# Nanobody mutations against ribonuclease VapC

The target was ribonuclease VapC from Methylocystis, possibly a single domain of it: MFVDTSAIVAILCGEDDAAELAGRLASAERRFTSPVVRLEACMVLALKLDITPAQANALFEDFLDEAHVSITPINDKIGVLAVACFESYGKGRHPARLNLGDCLSYACAKAYRSALLFKEDDFSQTDVETTSARARNDPQS

The starting nanobody, numbered sequentially along its chain: QVQLVESGGGLVQAGGSLRLSCAASGFTKPLRFMYWYRQAPGKEREWVAAITGPSDRTEYADSVKGRFTISRDNAKNTVYLQMNSLKPEDTAVYYCYVFSGDEYWGQGTQVTVSA

Backbone model:
């Protein structure tokens, strides 16, 4: 399962769906995120919590440790998939309006044939596998 | 080894107060993600309150804001829910929830608010 920025922020900040997202994450044996998600989450946390980016990164490390989430490197194959994602679902091209970070999270999930964990519904208009059905794998990936 | 034990539930008249406790044991490190949920008969389990991070950030469901207060005692590894101005619609089984590597649920404590 690839964990996107919106899910990490919801869990760390104690948003109303935090336990739902955490429970879906806990159901996965393999849990991943990316270096881009680290930066994006830290930028959001720094703003929401009125803390420095360094302090936000310490919270992000606590999340990785608590949730048993590993960091997966972004290679050029993932970059190629992200370009294809932007063509199909990108802002200004599709109602999903995926931004830079969204396209990279989509591409990471596709590259590892993993479900994507997210809070926002932008990815719901794409062909990415989700965990919305809880404990079910979508045969479409 | 890991246990979450809720206590403090009971029968109370509308407008009354209760304090729920959740004692956590068997965890090897400080807990950072702790929540209260409740489930009324025939309804889906719903979120009530959260306390997260080292700064004890708190969030509440709209239906309980201003009436309920979540807090914790790190020395006792215990989370609390102070429930004031209780209403009959607050009647439910209240569950402690912890996320630490996995999800952990307590067994629940019954709260009944009579008119």
């Amino acid at each position: 399962m690839f964990v996107d920025t919106s899910a990490i922020v919801a869990i760390l900040c104690g948003e109303d769906d935090a336990a739902e997202l955490a429970g879906r994450l806990a159901s996965a044996e393999r849990r991943f995120t990316s270096p881009v998600v680290r930066l994006e989450a830290c930028m959001v946390l720094a703003l929401k919590l009125d803390i420095t980016p360094a302090q936000a990164n310490a919270l992000f490390e606590d999340f990785l440790d608590e949730a048993h989430v590993s960091i997966t490197p972004i290679n050029d194959k993932i970059g190629v998939l992200a370009v294809a994602c932007f063509e199909s679902y990108g802002k200004g091209r599709h109602p999903a309006r995926l931004n830079l970070g969204d396209c990279l999270s989509y591409a990471c999930a596709k590259a590892y044939r993993s479900a994507l964990l997210f809070k926002e519904d932008d990815f719901s208009q794409t062909d990415v596998e989700t965990t919305s059905a809880r404990a079910r794998n979508d045969p479409q990936s | 080894q890991v246990q979450l034990v809720e206590s403090g539930g009971g029968l109370v008249q509308a407008g009354g107060s209760l304090r729920l406790s959740c004692a956590a044991s068997g965890f090897t490190k400080p807990l950072r993600f702790m929540y209260w949920y409740r489930q009324a008969p025939g309804k889906e389990r719903e979120w009530v309150a959260a306390i997260t991070g080292p700064s004890d950030r708190t969030e509440y469901a709209d239906s309980v804001k201003g009436r309920f207060t979540i807090s914790r005692d790190n020395a006792k590894n215990t989370v609390y829910l102070q429930m004031n101005s209780l209403k009959p619609e607050d009647t439910a089984v209240y569950y402690c929830y912890v996320f630490s590597g996995d999800e952990y649920w307590g067994q629940g404590t019954q709260v009944t608010v009579s008119a």

Every structure and outcome here was computed, and none was measured.

## Design 1: K to R at position 29, F to P at position 33

In CDR1, K29 grazed the target's D65 and E66, while F33 rested against L12 and E66. Per the model, the pair probably boosted affinity, and this design became the template.

The binder shifted, and R29 formed salt bridges with the target's D62 and D65. P33 kept only L12, and the binder's R32 switched its salt bridge from D62 to E66. Arginine plausibly suited this acidic helix, though neither mutation was tested alone.

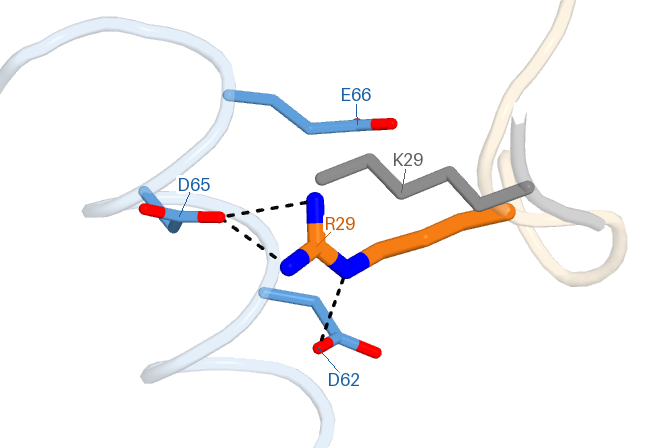
K to R at position 29 beside target D62, D65 and E66, with the old side chain gray, the new one orange and target residues blue. In every panel, a dashed line is a polar contact in that particular model; only those that persist from model to model count as bonds in the text.

## Design 2: E to T at position 103

E103 in CDR3 lay against the target's G23. With threonine there, the complex was predicted to be less stable, so the template stood. T103 touched A22 instead, a small change that did not explain the loss.

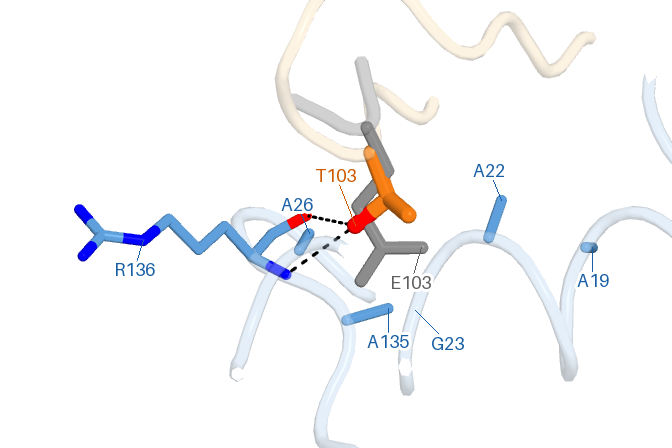
E to T at position 103 near target A22 and G23.

## Design 3: L to I at position 31, Y to V at position 97

L31 in CDR1 had no consistent target contact, while Y97 in CDR3 leaned on the target's A19. The variant's predicted affinity decreased sharply, and it was dropped.

The model could not place it reliably. Valine may have been too short to cover A19, but an effect of I31 on loop shape was also possible.

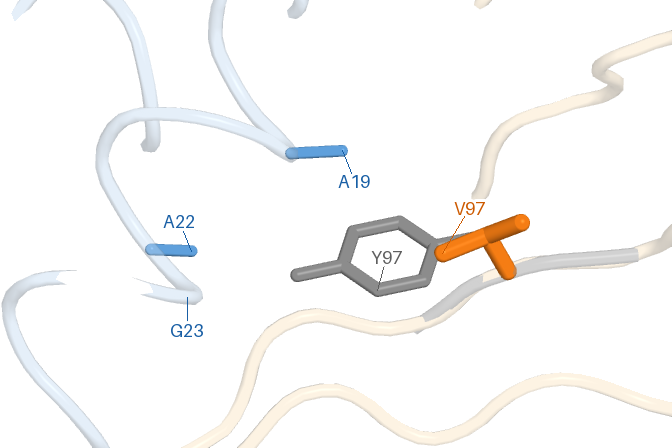
Y to V at position 97 near target A19, A22 and G23.

## Design 4: A to H at position 50

A50 in CDR2 sat against the target's G14. What followed from histidine was a large predicted impairment of binding, leaving the template unchanged. No dependable binding arrangement emerged, perhaps because a ring could not fit so close to the target's backbone.

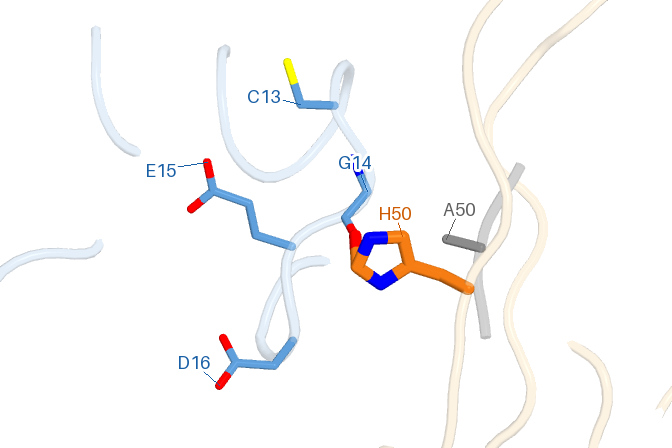
A to H at position 50 near target C13, G14 and E15.

## Design 5: R to Y at position 57

R57 in CDR2 touched the target's L49 and hydrogen-bonded to the backbone of K48. Tyrosine strengthened predicted binding, and this design became the template.

Y57 lay against both K48 and L49, without the hydrogen bond. Its ring probably suited their nonpolar portions, and removing a positive charge beside a lysine may have helped.

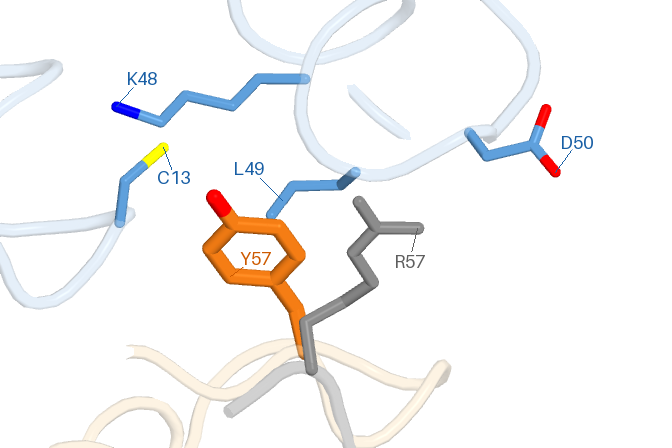
R to Y at position 57 beside target K48 and L49.

## Design 6: Y to S at position 35, T to I at position 52, S to H at position 100

Y35 in CDR1 hydrogen-bonded to the target's I11 backbone and covered G14 and A18. T52 in CDR2 bonded to the L12 backbone and touched C13, while S100 in CDR3 grazed E66. With these mutations included, the binder was expected to underperform the template, and it was set aside.

S35 only brushed the target's G14, I52 met C13 and L49, and H100 still grazed E66. Losing the backbone hydrogen bonds may have outweighed gains elsewhere, including a salt bridge from the binder's E59 to the target's K48. The individual effects were not separated.

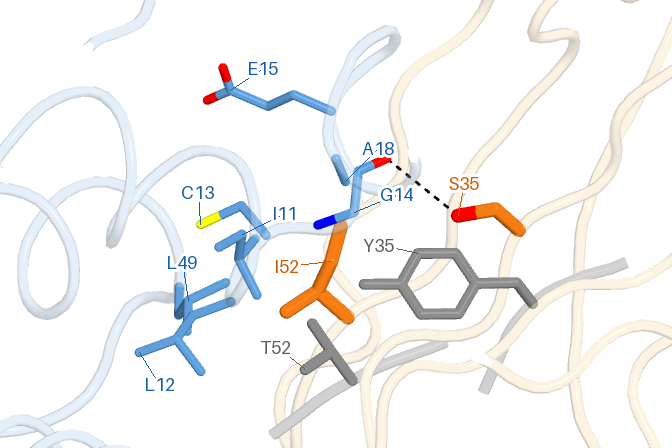
Y to S at position 35 and T to I at position 52 near target I11, L12, C13 and G14.

## Design 7: F to L at position 99

F99 in CDR3 nestled among the target's A22, L25 and A67. Per the model, leucine probably lowered affinity greatly, and it was not kept. The variant's position on the target was uncertain. This template may have depended on the larger ring to fill that hydrophobic patch.

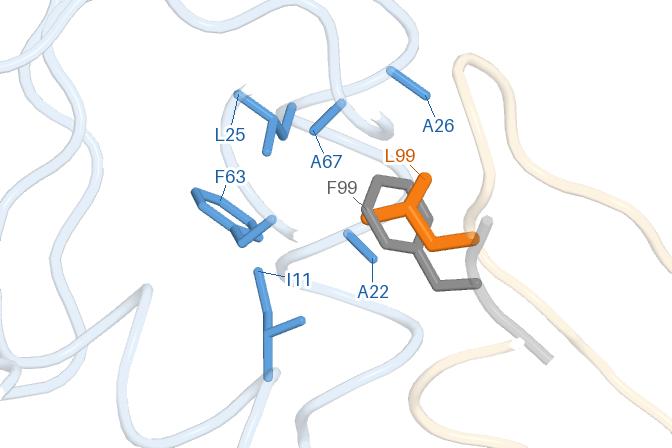
F to L at position 99 near target A22, L25 and A67.

## Design 8: P to F at position 33, F to L at position 99

P33 touched only the target's L12, and F99 covered A22, L25 and A67. With both mutations, the modelled complex was less stable, so the template remained.

The binder shifted, with F33 reaching the target's L12, D62, F63 and E66, and L99 retaining only A22. The loss was milder than with L99 alone, suggesting that the ring at position 33 partly compensated.

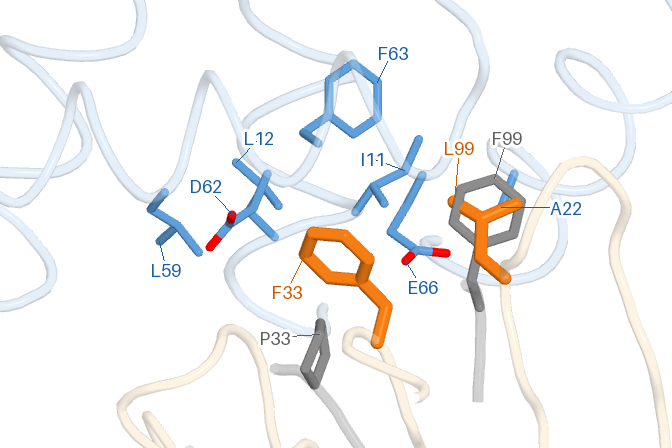
P to F at position 33 and F to L at position 99 near target L12, A22, F63 and E66.

## Design 9: S to A at position 55

S55 in CDR2 hydrogen-bonded to the backbone of the target's L49. The alanine variant's predicted affinity was roughly maintained, and the template was retained. A55 made no lasting contact, so the serine's bond apparently contributed little.

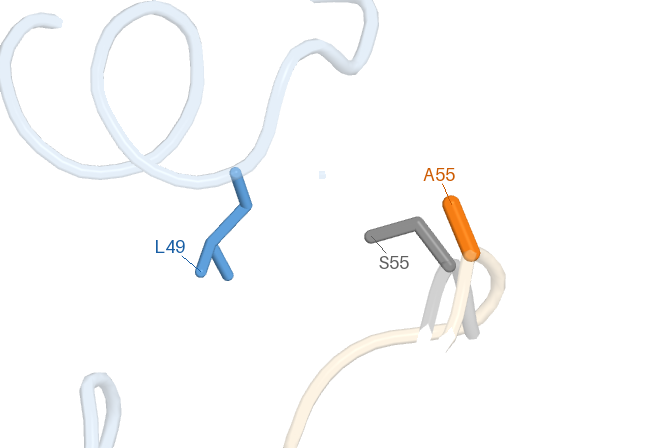
S to A at position 55 near target L49.

## Design 10: P to T at position 54

P54 in CDR2 lightly touched the target's I51 and L59. The computed consequence of threonine was impaired binding, and the design was discarded.

T54 found no regular partner, and the binder's T52 lost its hydrogen bond to the target's L12 backbone. Proline may have held the loop in place in this template.

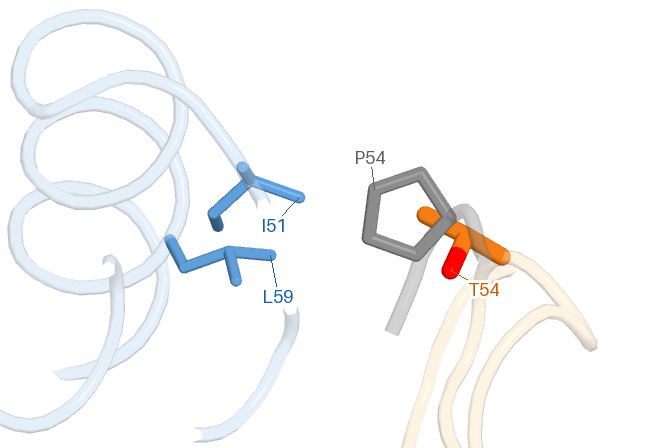
P to T at position 54 near target I51 and L59.

## Design 11: P to T at position 54, E to T at position 103

P54 brushed the target's I51 and L59, while E103 rested on A22 and G23. Together the mutations weakened predicted binding severely, and neither was adopted. The model settled on no trustworthy complex. Each had been unfavorable alone, and their costs may have accumulated.

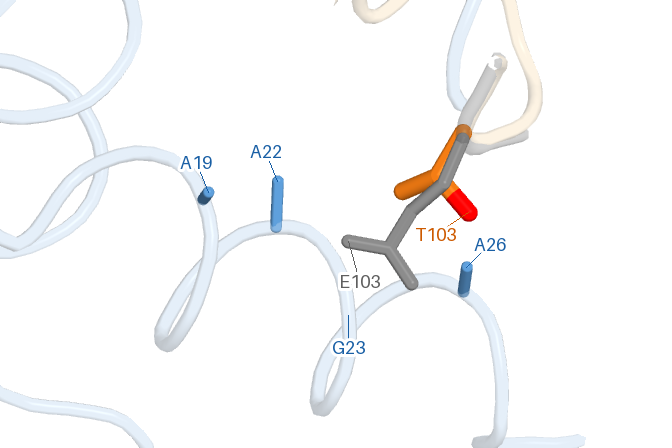
E to T at position 103 near target A22 and G23.

## Design 12: P to F at position 33, M to T at position 34, P to T at position 54

P33 touched the target's L12, M34 in CDR1 had no persistent contact, and P54 grazed I51 and L59. Carrying all three mutations, the binder was predicted to outbind the template by a wide margin, and it became the new template.

The binder resettled, with F33 against the target's L12, D62, F63 and E66. T54 now hydrogen-bonded to D62 through both backbone and side chain, which proline cannot do. The binder's R32 gained a salt bridge to D65, while R29 lost its bridge to D62. T34 remained off the interface.

Since T54 alone had been unfavorable, the shift probably supplied its partner. The gain could be credited only to the combination.

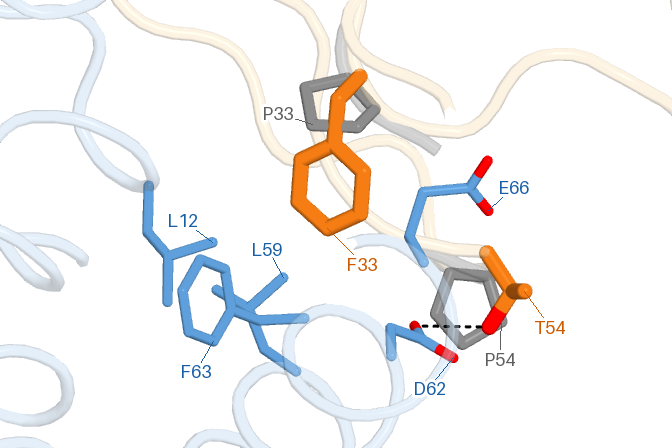
P to F at position 33 and P to T at position 54 near target L12, D62, F63 and E66.

## Design 13: T to L at position 52, G to N at position 53

T52 touched the target's L12 and hydrogen-bonded to its backbone, while neighboring G53 skimmed L59 and D62. Per the model, these mutations probably cut affinity steeply, and the template held.

No credible docking was found. Leucine lacked threonine's hydroxyl, and asparagine may have crowded or distorted CDR2, so either could have been responsible.

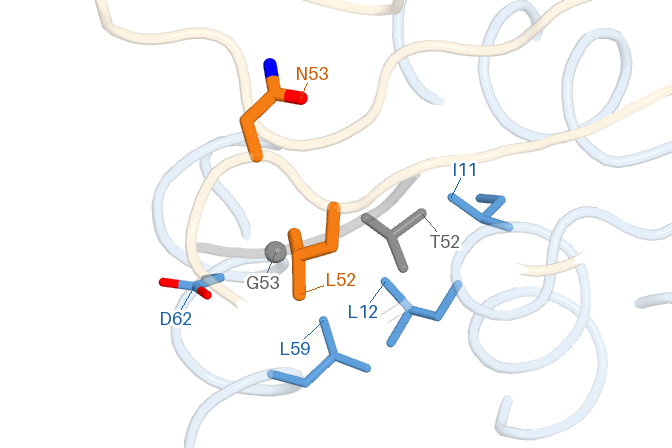
T to L at position 52 and G to N at position 53 near target L12, L59 and D62.

## Design 14: F to L at position 99, E to T at position 103

F99 now covered the target's A22, L25, A26 and A67, and E103 touched G23. With both replaced, the complex was predicted to be about as stable as before, and the template stayed.

L99 moved to the target's F63. T103 met A22, G23 and A135 and formed a backbone hydrogen bond with R136. These contacts may have offset those lost, or this template was simply more tolerant.

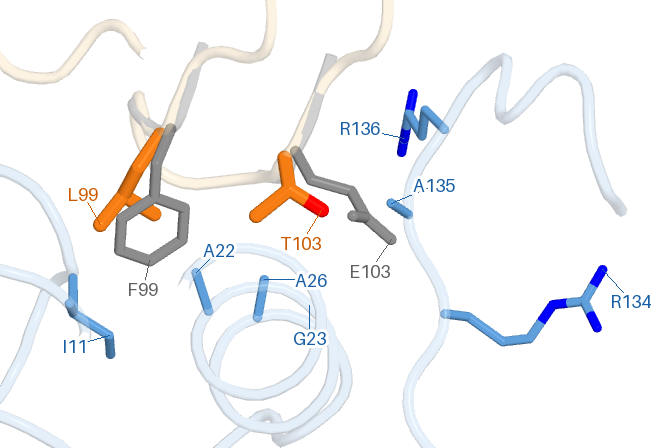
F to L at position 99 and E to T at position 103 near target A22, G23, A135 and R136.

## Design 15: S to A at position 55, F to L at position 99

S55 no longer had a steady partner, while F99 lay on the target's A22, L25, A26 and A67. The variant's predicted affinity was essentially maintained, and it did not replace the template.

A55 stayed clear of the target, L99 kept only A22, and the binder's F33 gained L59. Leucine was thus tolerated without T103, possibly because F33 and T54 now secured the interface.

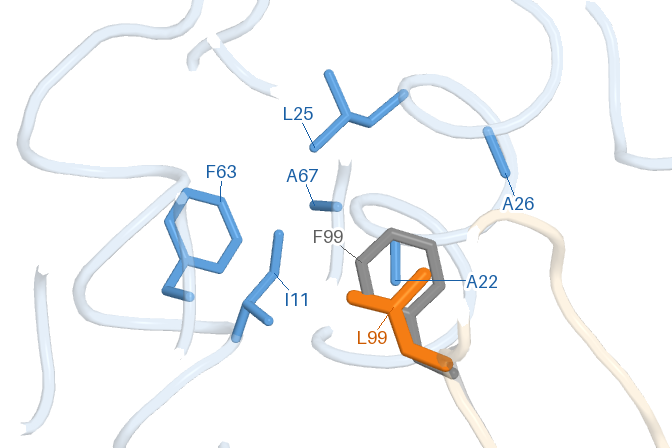
F to L at position 99 near target A22, L25, A26 and A67.

## The best design

Design 12 was the best overall, with predicted binding far better than at the start and a confidently modelled interface. It carried R29, T34, T54 and Y57, with the original F33 restored.

Its sequence: QVQLVESGGGLVQAGGSLRLSCAASGFTRPLRFTYWYRQAPGKEREWVAAITGTSDYTEYADSVKGRFTISRDNAKNTVYLQMNSLKPEDTAVYYCYVFSGDEYWGQGTQVTVSA

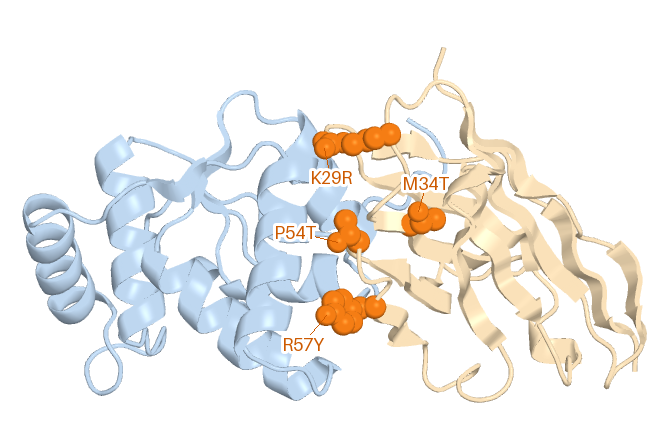
The final complex, with the target pale blue, the binder pale orange and side chains that differ from the start as orange spheres.

## What the predictions favored against VapC

The predictions favored binder arginines at positions 29 and 32, facing the target's acidic D62, D65 and E66. T54 supplied hydrogen bonds to D62, but helped only in combination with F33 and T34.

Aromatic binder residues covered the nonpolar surfaces: F33 at the target's L12 and F63, Y57 at L49, I51 and L59, and F99 at A22, L25, A26 and A67. The binder's Y35, Y37, W47, T52 and Y97 hydrogen-bonded to the target's backbone between I11 and A19, which called for side chains able to donate such bonds. Position 55 tolerated alanine.

The predictions disfavored histidine at binder position 50 and, within combined mutations, smaller residues at 35 and 97, aliphatic residues at 52 and asparagine at 53. L99 and T103 were costly in earlier templates and at best part of neutral designs later, so each mutation had to be judged alongside the rest of the interface.